Antibody changes at the surface of a bacterial GIY-YIG nuclease

The surface this antibody covers on its target, a bacterial GIY-YIG nuclease family protein, runs from a helix rich in lysine and arginine across a largely hydrophobic strand to the neighbouring loops. The binder is an Fv, a pair of heavy and light variable domains.

Target sequence: MPYFVYEVVTHPDSGAKLLTYLETYPKYREAKLRVKEERDAHPDRDQQEFRLVFAKNQVEAEKLLSIPRDERVIGDI

Starting design: VH: EVQLVESGGGLVQPGGSLRLSCAASGFTFSDYVMHWVRQATGKGLEWVSGISIYDYTYYPDSVKGRFTISRENAKNSLYLQMNSLRAGDTAVYYCARELLGYDFDKYGMDVWGQGTTVTVSS VL: DIQMTQSPSTLSASVGDRVTITCRASQSILDDLAWYQQKPGKAPKLLIYKATTLQSGVPSRFSGSGSGTEFTLTISSLQPDDFATYYCKQHLDLTTFGQGTKVEIK

Here is the predicted structure of the unmutated complex.
């Protein structure tokens, strides 16, 4: 099940991230719909606080989520 | 230069088999979702198969059970094994890489090869 | 299965015209839509991804709009290089192309 969905909250003062595991899905569609569901349920929060990650396991997923935001895509063009 | 080059197309009889190859260069192949897309003469594009960066494979019903996508990251190569071929499989076959976002959100197929032609005819 | 239906199938236009192509999904695909241009004998070229974002190197006369089930590709002022066939593609659940829209010289 390679699609992980997390809540990611950044402390405004320190910049530290709090990662809360929500669910793992076998299909991309399921994870995308779960992220939309969470974002729709929290319209007052930053959309980036609910994210999907494709990873081999939860340790890798949390490592990827801990990296500072980068506007570049994987395999940057 | 980012490049994809297909090979292995040819003439084959119905019921036969053929293996397509796609050689990638100019980018980190293992970071990309890869696809095969076909197009019959005068027809539209038809997605045939996809493979994730962790080798999860995907197929439409039209080819499931007959076609097998695979990759060799060490050789920068993508493959399509096509078995039980039918006249309806006659097409140009393209390989394509898929652009992914930071969160692995799928964006679209940003680089395509030139295509290789498969003709299934008695 | 998600079906993608383009309209029109063929469109005749002159240089300078505003051209609009519509793509409809059989169920919501969020913003997981891309637009491609294809010229005869060539591989497709990505124009727009995530419904509205222009791919690098694509002229600004191209734009995309829509979300959910209805999407539009617009060419604000058609140029000679734009006579081609255009495809939409969803990638929320597997991958499905529309049947294509051919833009021809009037």
């Amino acid at each position: 099940m390679p699609y992980f969905v997390y809540e990611v909250v950044t402390h405004p003062d320190s910049g530290a991230k709090l990662l809360t595991y929500l669910e793992t899905y076998p299909k991309y569609r399921e994870a995308k719909l779960r992220v939309k569901e969470e974002r729709d349920a929290h319209p007052d929060r930053d959309q980036q606080e609910f994210r999907l990650v494709f990873a081999k396991n939860q340790v890798e997923a949390e490592k990827l989520l801990s990296i500072p935001r980068d506007e570049r895509v994987i395999g940057d063009i | 230069e980012v490049q994809l080059v297909e090979s292995g197309g040819g003439l084959v009889q119905p019921g036969g088999s053929l293996r397509l190859s796609c050689a990638a260069s100019g980018f980190t192949f293992s970071d990309y979702v890869m696809h095969w897309v076909r197009q019959a003469t005068g027809k539209g594009l038809e997605w045939v198969s996809g493979i994730s960066i962790y080798d999860y494979t995907y197929y439409p019903d039209s080819v499931k059970g007959r076609f097998t996508i695979s990759r060799e990251n060490a050789k920068n190569s993508l493959y399509l094994q096509m078995n039980s071929l039918r006249a309806g499989d006659t097409a140009v076959y393209y390989c394509a890489r898929e652009l992914l976002g930071y969160d692995f959100d799928k964006y679209g197929m940003d680089v395509w090869g030139q295509g290789t032609t498969v003709t299934v005819s008695s | 299965d998600i079906q993608m239906t383009q309209s029109p199938s063929t469109l005749s236009a002159s240089v300078g015209d505003r051209v609009t192509i519509t793509c409809r999904a059989s169920q919501s695909i969020l913003d997981d839509l891309a637009w491609y241009q294809q010229k005869p004998g060539k591989a497709p070229k990505l124009l727009i991804y995530k419904a509205t974002t222009l791919q690098s190197g694509v002229p600004s006369r191209f734009s995309g709009s829509g979300s959910g089930t209805e999407f539009t590709l617009t060419i604000s002022s058609l140029q000679p290089d734009d006579f081609a066939t255009y495809y939409c593609k969803q990638h929320l659940d597997l991958t499905t192309f529309g049947q294509g829209t051919k833009v021809e010289i009037k």

Heavy-chain residues carry the prefix H: and light-chain residues L:, numbered sequentially along each chain rather than by an antibody scheme. Residues without a prefix belong to the target. At the start, the light chain faces the helix around Arg29 and Lys32, while the heavy chain covers the strand from Arg51 to Phe54. Each round alters the parent sequence, meaning the best design so far, and is compared with it. All structures and binding outcomes here are computed, and none has been measured.

If H:D103G and H:Y107D are introduced, the predicted verdict is impairment. H:Asp103, in CDR-H3, packs against Arg51 and forms a salt bridge with it, whereas glycine only grazes the strand. Position H:107 makes no lasting contact in either form, so the missing bridge is the likelier cause.

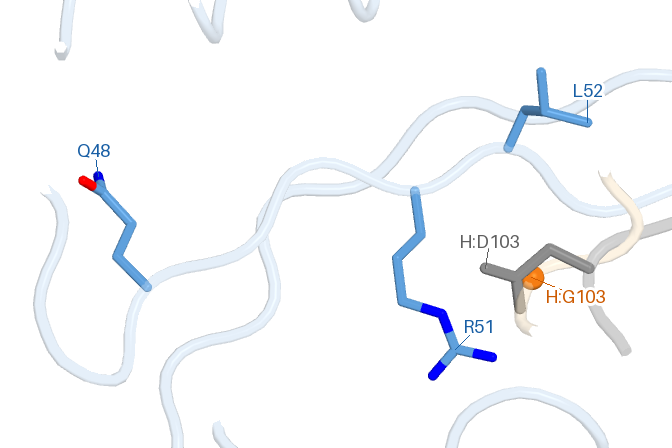
H:D103G near Gln48, Arg51 and Leu52, with the old side chain gray, the new one orange and target residues blue. Only one of the repeated predictions is pictured each time, with dashes for its possible hydrogen bonds; only those that persist from model to model count as bonds in the text.

Swap in H:Y102E and L:D93W and the binder ends up weaker in the prediction. H:Tyr102 rests on Arg51 in the parent, and L:Asp93 of CDR-L3 pairs with Arg29. The variant cannot be placed reliably, so losing either the ring or the charge pair could be responsible.

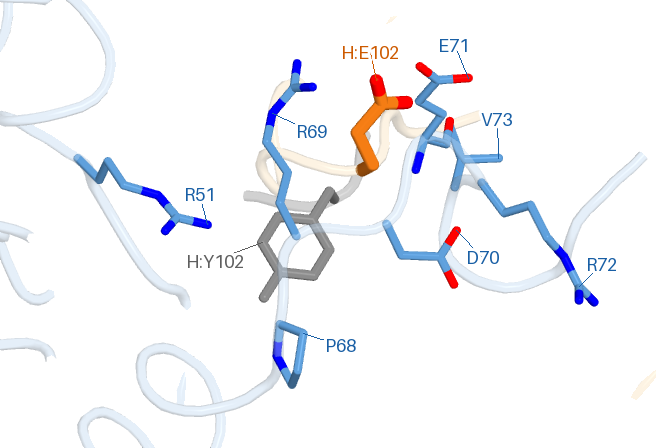
H:Y102E near Arg51, Arg69 and Arg72, with the variant laid onto the parent's pose.

H:Y58R with H:D110N seems to leave predicted affinity intact, and the parent stays. H:Tyr58 brushes Tyr3 and the arginine finds no stable partner, while H:Asn110 comes just within reach of Gly75 and Ile77. Both positions appear peripheral.

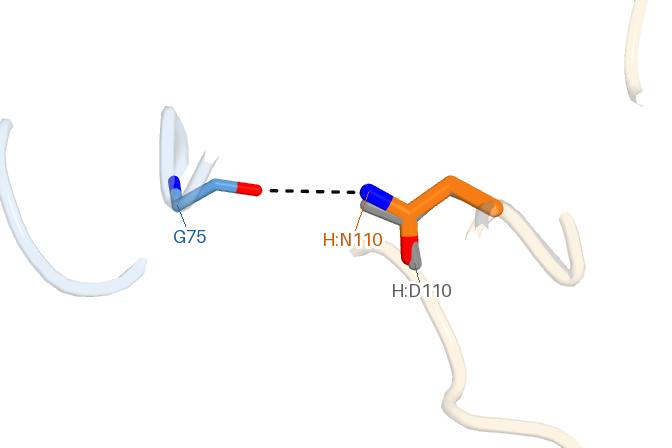
H:D110N beside Gly75, with the parent laid onto the variant's pose.

With H:Y32M and H:Y107D, computed binding is about unchanged, and neither is kept. H:Met32 in CDR-H1 packs on Ile74, which the tyrosine only skims, H:Asp107 bridges to Arg72, and CDR-H1 gains hydrogen bonds to the target's tail. H:Lys106 loses its hold on Tyr28, however, which may cancel those gains.

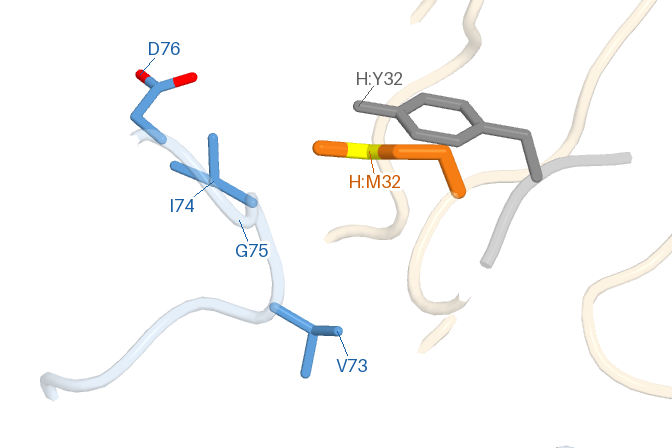
H:Y32M beside Val73, Ile74, Gly75 and Asp76.

Swap in H:Y54D and H:G101Y and predicted binding weakens. H:Tyr54 in CDR-H2 lies across Phe54, Ala55 and Lys56 and hydrogen-bonds to Glu60. The short, charged aspartate hardly reaches Phe54, and H:Tyr101 adds little near Arg69 and Arg72. The binder shifts, giving up the Arg51 salt bridge too.

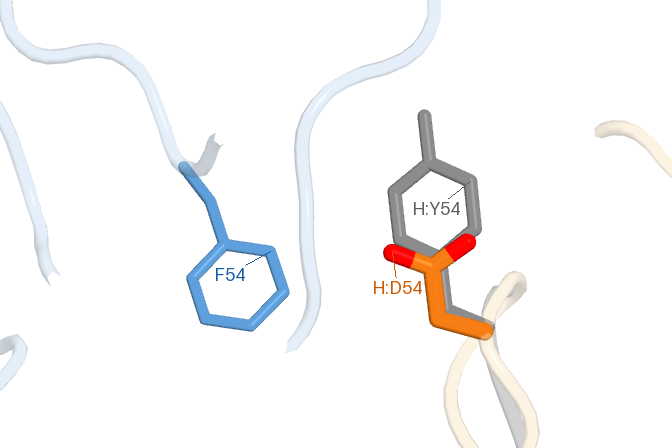
H:Y54D beside the target's Phe54, with the parent laid onto the variant's pose.

L:L30K with L:D32N seems to diminish predicted affinity greatly, leaving no dependable pose. In the parent's CDR-L1, L:Leu30 sits against Lys32, Leu33 and Lys36, while L:Asp32 binds Tyr28 and pairs with Lys32. Adding a positive charge and removing a negative one plausibly suits this basic helix poorly.

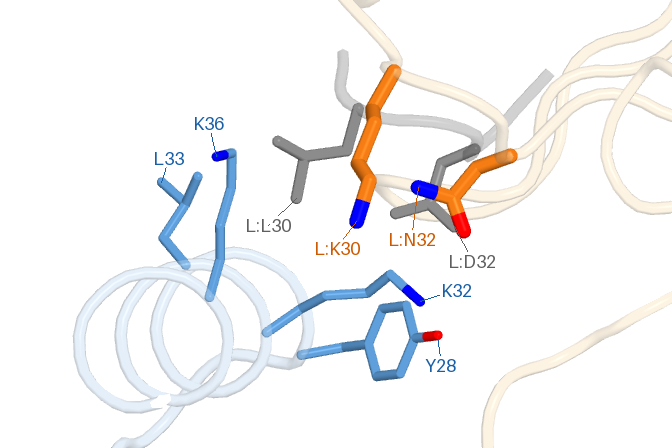
L:L30K and L:D32N near Tyr28, Lys32, Leu33 and Lys36.

If L:D32E and L:L92K go in, the predicted verdict is severe impairment, again without a trustworthy pose. Glutamate preserves the charge that meets Lys32. Lysine, though, replaces a leucine that packs on Arg29 and Lys32, so repulsion is a reasonable suspicion.

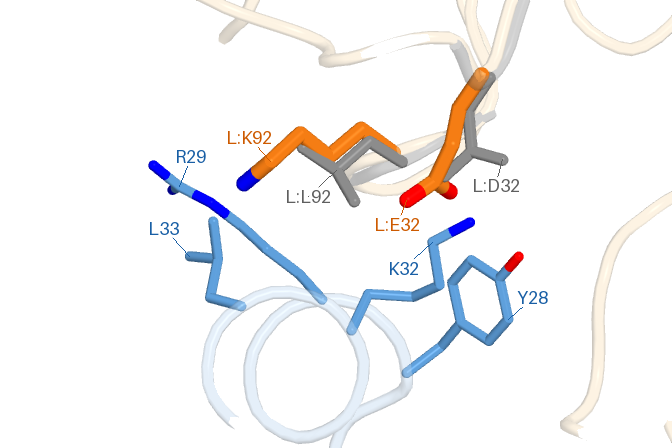
L:L92K and L:D32E near Tyr28, Arg29, Lys32 and Leu33, with the variant laid onto the parent's pose.

Swap in H:Y56D and L:L92F and the binder is predicted to be stronger, so this becomes the parent sequence. L:Phe92 keeps the leucine's contacts with Arg29 and Lys32, and its larger ring also reaches Leu33. H:Asp56 trades packing on Pro2 for a hydrogen bond to the Met1 backbone. Either could outweigh the loss of the bond between H:Tyr54 and Glu60.

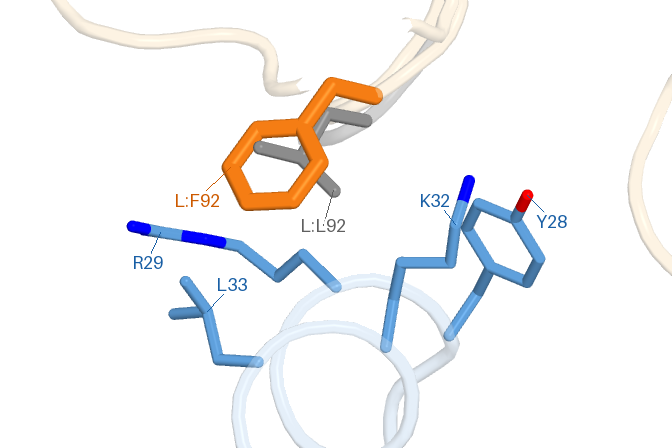
L:L92F beside Tyr28, Arg29, Lys32 and Leu33.

H:Y54L with L:D32E seems to leave computed affinity about the same, and the parent stays. Leucine still covers Phe54 and Ala55, and glutamate reproduces the aspartate's contacts with Tyr28 and Lys32, although the pose moves and some other contacts lapse. This tolerance points toward L:L92K as the trouble in the earlier pairing with L:D32E.

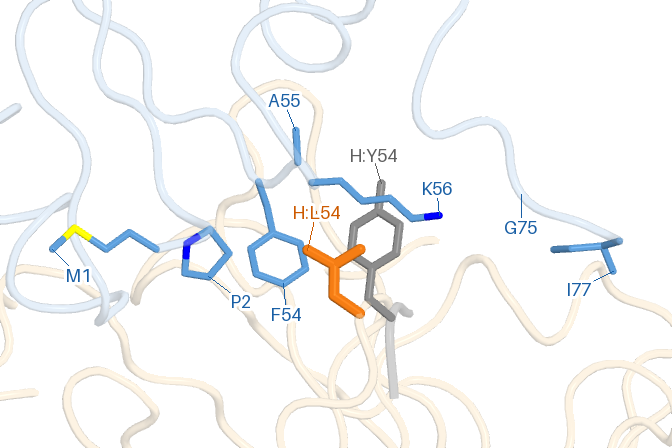
H:Y54L near the target's Met1, Phe54, Ala55 and Lys56.

If H:D56R and H:Y102T are introduced, predicted binding is impaired. H:Arg56 retains the bond to Met1 and adds one to the Pro26 backbone. H:Tyr102 by now packs on Arg51 and Arg69, but threonine manages only a backbone bond to Arg51, and the bridge from H:Asp103 disappears. Losing the ring seems the better explanation.

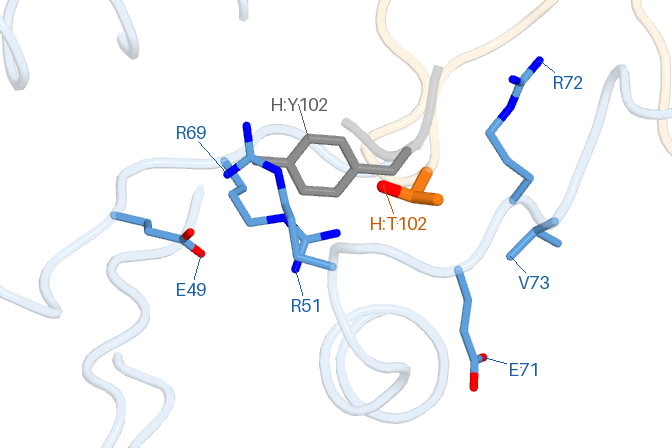
H:Y102T near Arg51, Arg69 and Arg72.

Swap in H:Y102K and L:L30Y and the modelled binder ends up far weaker, with its placement uncertain. Lysine would bring positive charge to the arginines that H:Tyr102 contacts. Tyrosine may also be too bulky for the spot L:Leu30 fills on the helix, and the two effects cannot be separated.

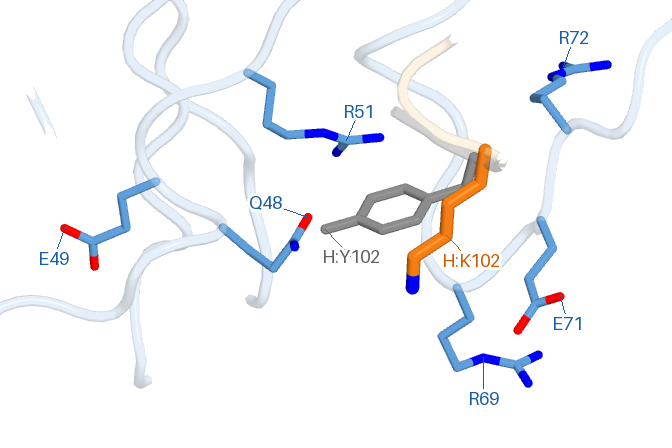
H:Y102K near Arg51, Arg69 and Arg72.

H:D31S with H:K106F seems to enhance predicted affinity, and both are carried forward. H:Phe106 packs on Tyr28 as the lysine does, without its backbone hydrogen bond, and H:Phe104 gains contact with Leu52. An uncharged ring may suit Tyr28 and its basic surroundings better. Position H:31 only skims the tail before and after, though its share is unknown.

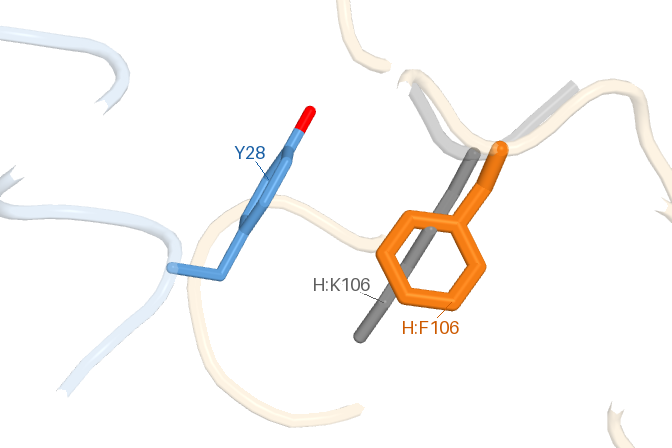
H:K106F beside Tyr28.

If H:G101D and the framework change L:Y49I are introduced, the predicted verdict is impairment. Neither original residue holds the target, and of the replacements only the aspartate grazes it, at Ile74. Yet H:Ile53 leaves Phe54 and H:Tyr102 loses a backbone bond to Arg51, suggesting an indirect effect on loop shape.

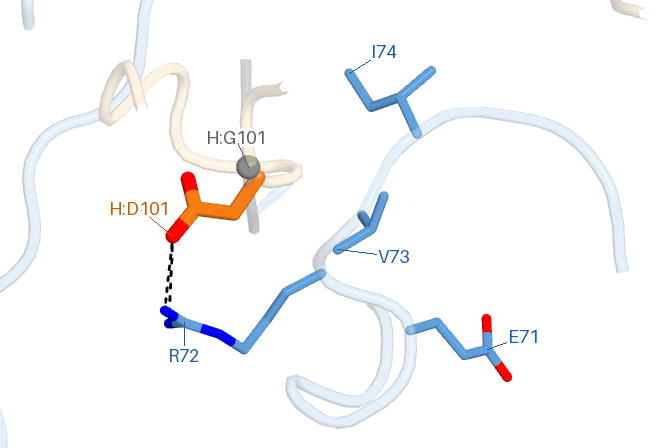
H:G101D near Glu71, Arg72, Val73 and Ile74.

Swap in L:L30E and L:H91L and predicted binding falls sharply, with no reliable placement. L:His91 makes only glancing contact with Tyr28 in the parent. Glutamate might look a good match for Lys32 and Lys36, but L:Leu30 also covers Leu33, so this spot may need hydrophobic packing more than charge.

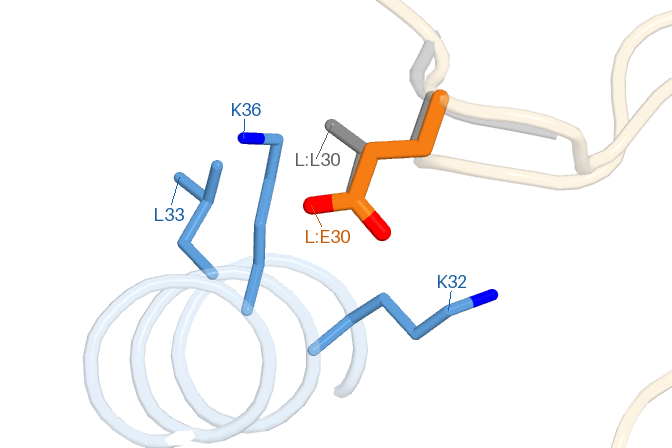
L:L30E near Lys32, Leu33 and Lys36, with the variant laid onto the parent's pose.

H:S31N with H:G101T seems to diminish computed affinity. Asparagine engages the tail more than serine, packing on Ile74 and Gly75 and bonding to the Ile74 backbone. Threonine contributes little, and H:Tyr102 loses a hydrogen bond to Arg51. Every variant replacing H:Gly101 has fared worse, hinting that the loop needs glycine's flexibility, although none tests it alone.

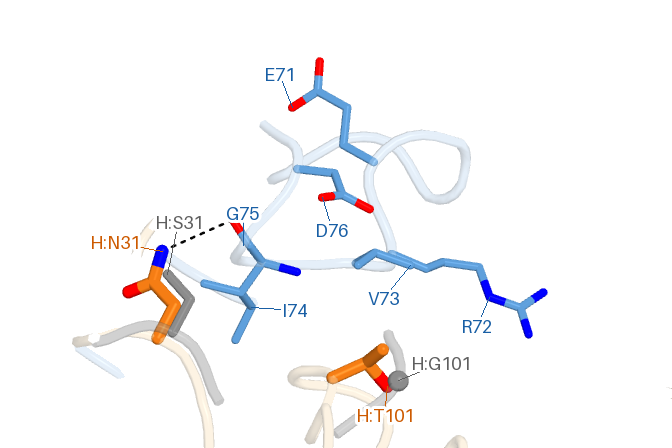
H:S31N and H:G101T near Val73, Ile74 and Gly75.

With L:L30I and L:T95I, the predicted verdict is improvement, and the variant becomes the parent sequence. Isoleucine covers Lys32, Leu33 and Lys36 just as leucine does, and position L:95 stays clear of the target. The contacts do not explain the gain.

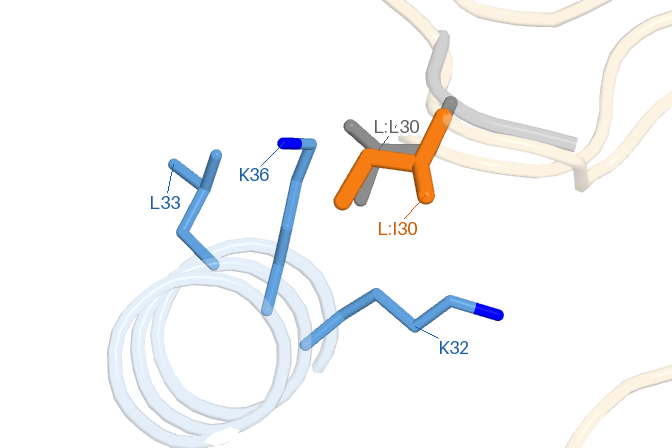
L:L30I beside Lys32, Leu33 and Lys36.

Swap in H:D103T and H:F104R and the binder ends up stronger in the prediction, so both are kept. The pose shifts as H:Thr103 exchanges the Arg51 salt bridge for packing on Val53 and hydrogen bonds to the backbone of Leu52 and Phe54. H:Arg104 keeps the phenylalanine's packing on Phe54 and Leu64, bonds to the Phe54 backbone and pairs with Glu60. The Arg51 bridge thus appears dispensable when other bonds to the strand replace it.

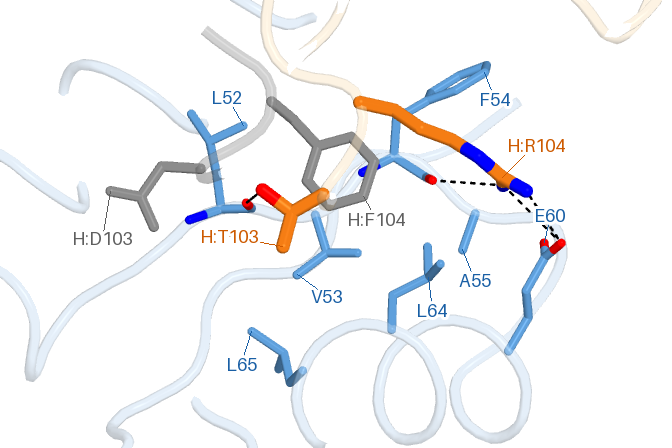
H:F104R and H:D103T near Leu52, Val53, Phe54, Glu60 and Leu64.

H:I53L with H:T103I seems to diminish predicted affinity greatly. Leucine loses the contact that H:Ile53 makes with Phe54. H:Ile103 lacks threonine's hydroxyl and rests on Arg51 instead of bonding along the strand, while H:Tyr102 lets go of Leu64 and Arg72. Both changes plausibly loosen the grip around Phe54.

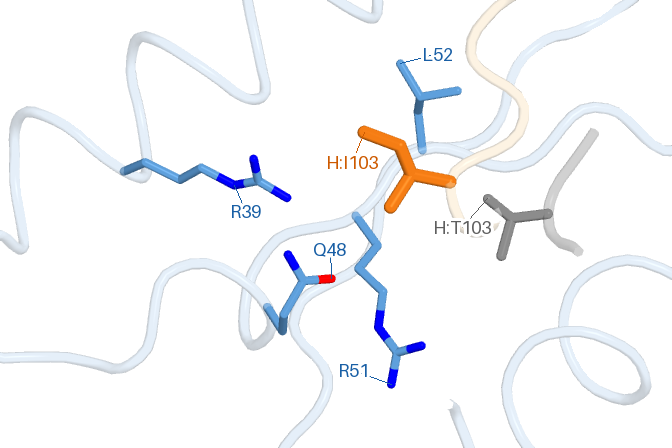
H:T103I near Gln48, Arg51 and Leu52, with the parent laid onto the variant's pose.

The best design overall carries H:D31S, H:Y56D, H:D103T, H:F104R, H:K106F, L:L30I, L:L92F and L:T95I. It is predicted to bind far better than the start, with a confidently modelled interface.

Final design: VH: EVQLVESGGGLVQPGGSLRLSCAASGFTFSSYVMHWVRQATGKGLEWVSGISIYDDTYYPDSVKGRFTISRENAKNSLYLQMNSLRAGDTAVYYCARELLGYTRDFYGMDVWGQGTTVTVSS VL: DIQMTQSPSTLSASVGDRVTITCRASQSIIDDLAWYQQKPGKAPKLLIYKATTLQSGVPSRFSGSGSGTEFTLTISSLQPDDFATYYCKQHFDLITFGQGTKVEIK

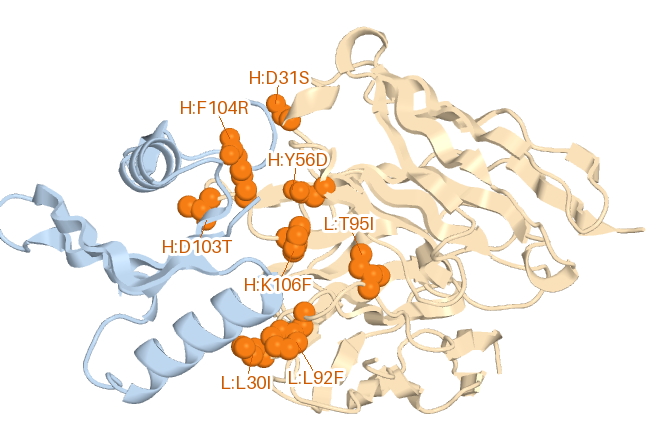
The whole final complex, with the target pale blue, the binder pale orange and side chains that differ from the start as orange spheres.

Along the target's helix, the predictions favor an aliphatic side chain at L:30, aromatic rings at L:92 and H:106, and an acid at L:32 to meet Tyr28 and Lys32. Along the strand, they favor threonine at H:103 for backbone bonding together with arginine at H:104 to reach Glu60, while H:Ile53 and a tyrosine or leucine at H:54 cover Phe54. H:Tyr102 spans Arg51, Leu64, Ile67 and Arg72. At the edges, H:Asp56 holds Met1, and H:Thr28, H:Tyr32 and CDR-H3 hold the tail from Ile74 to Asp76.

The predictions disfavor lysine facing the basic helix, charged or aromatic residues at L:30, aspartate at H:54, glycine or isoleucine at H:103, and replacing H:Gly101 or H:Tyr102. Since changes always come in pairs, these preferences for single positions remain inferences.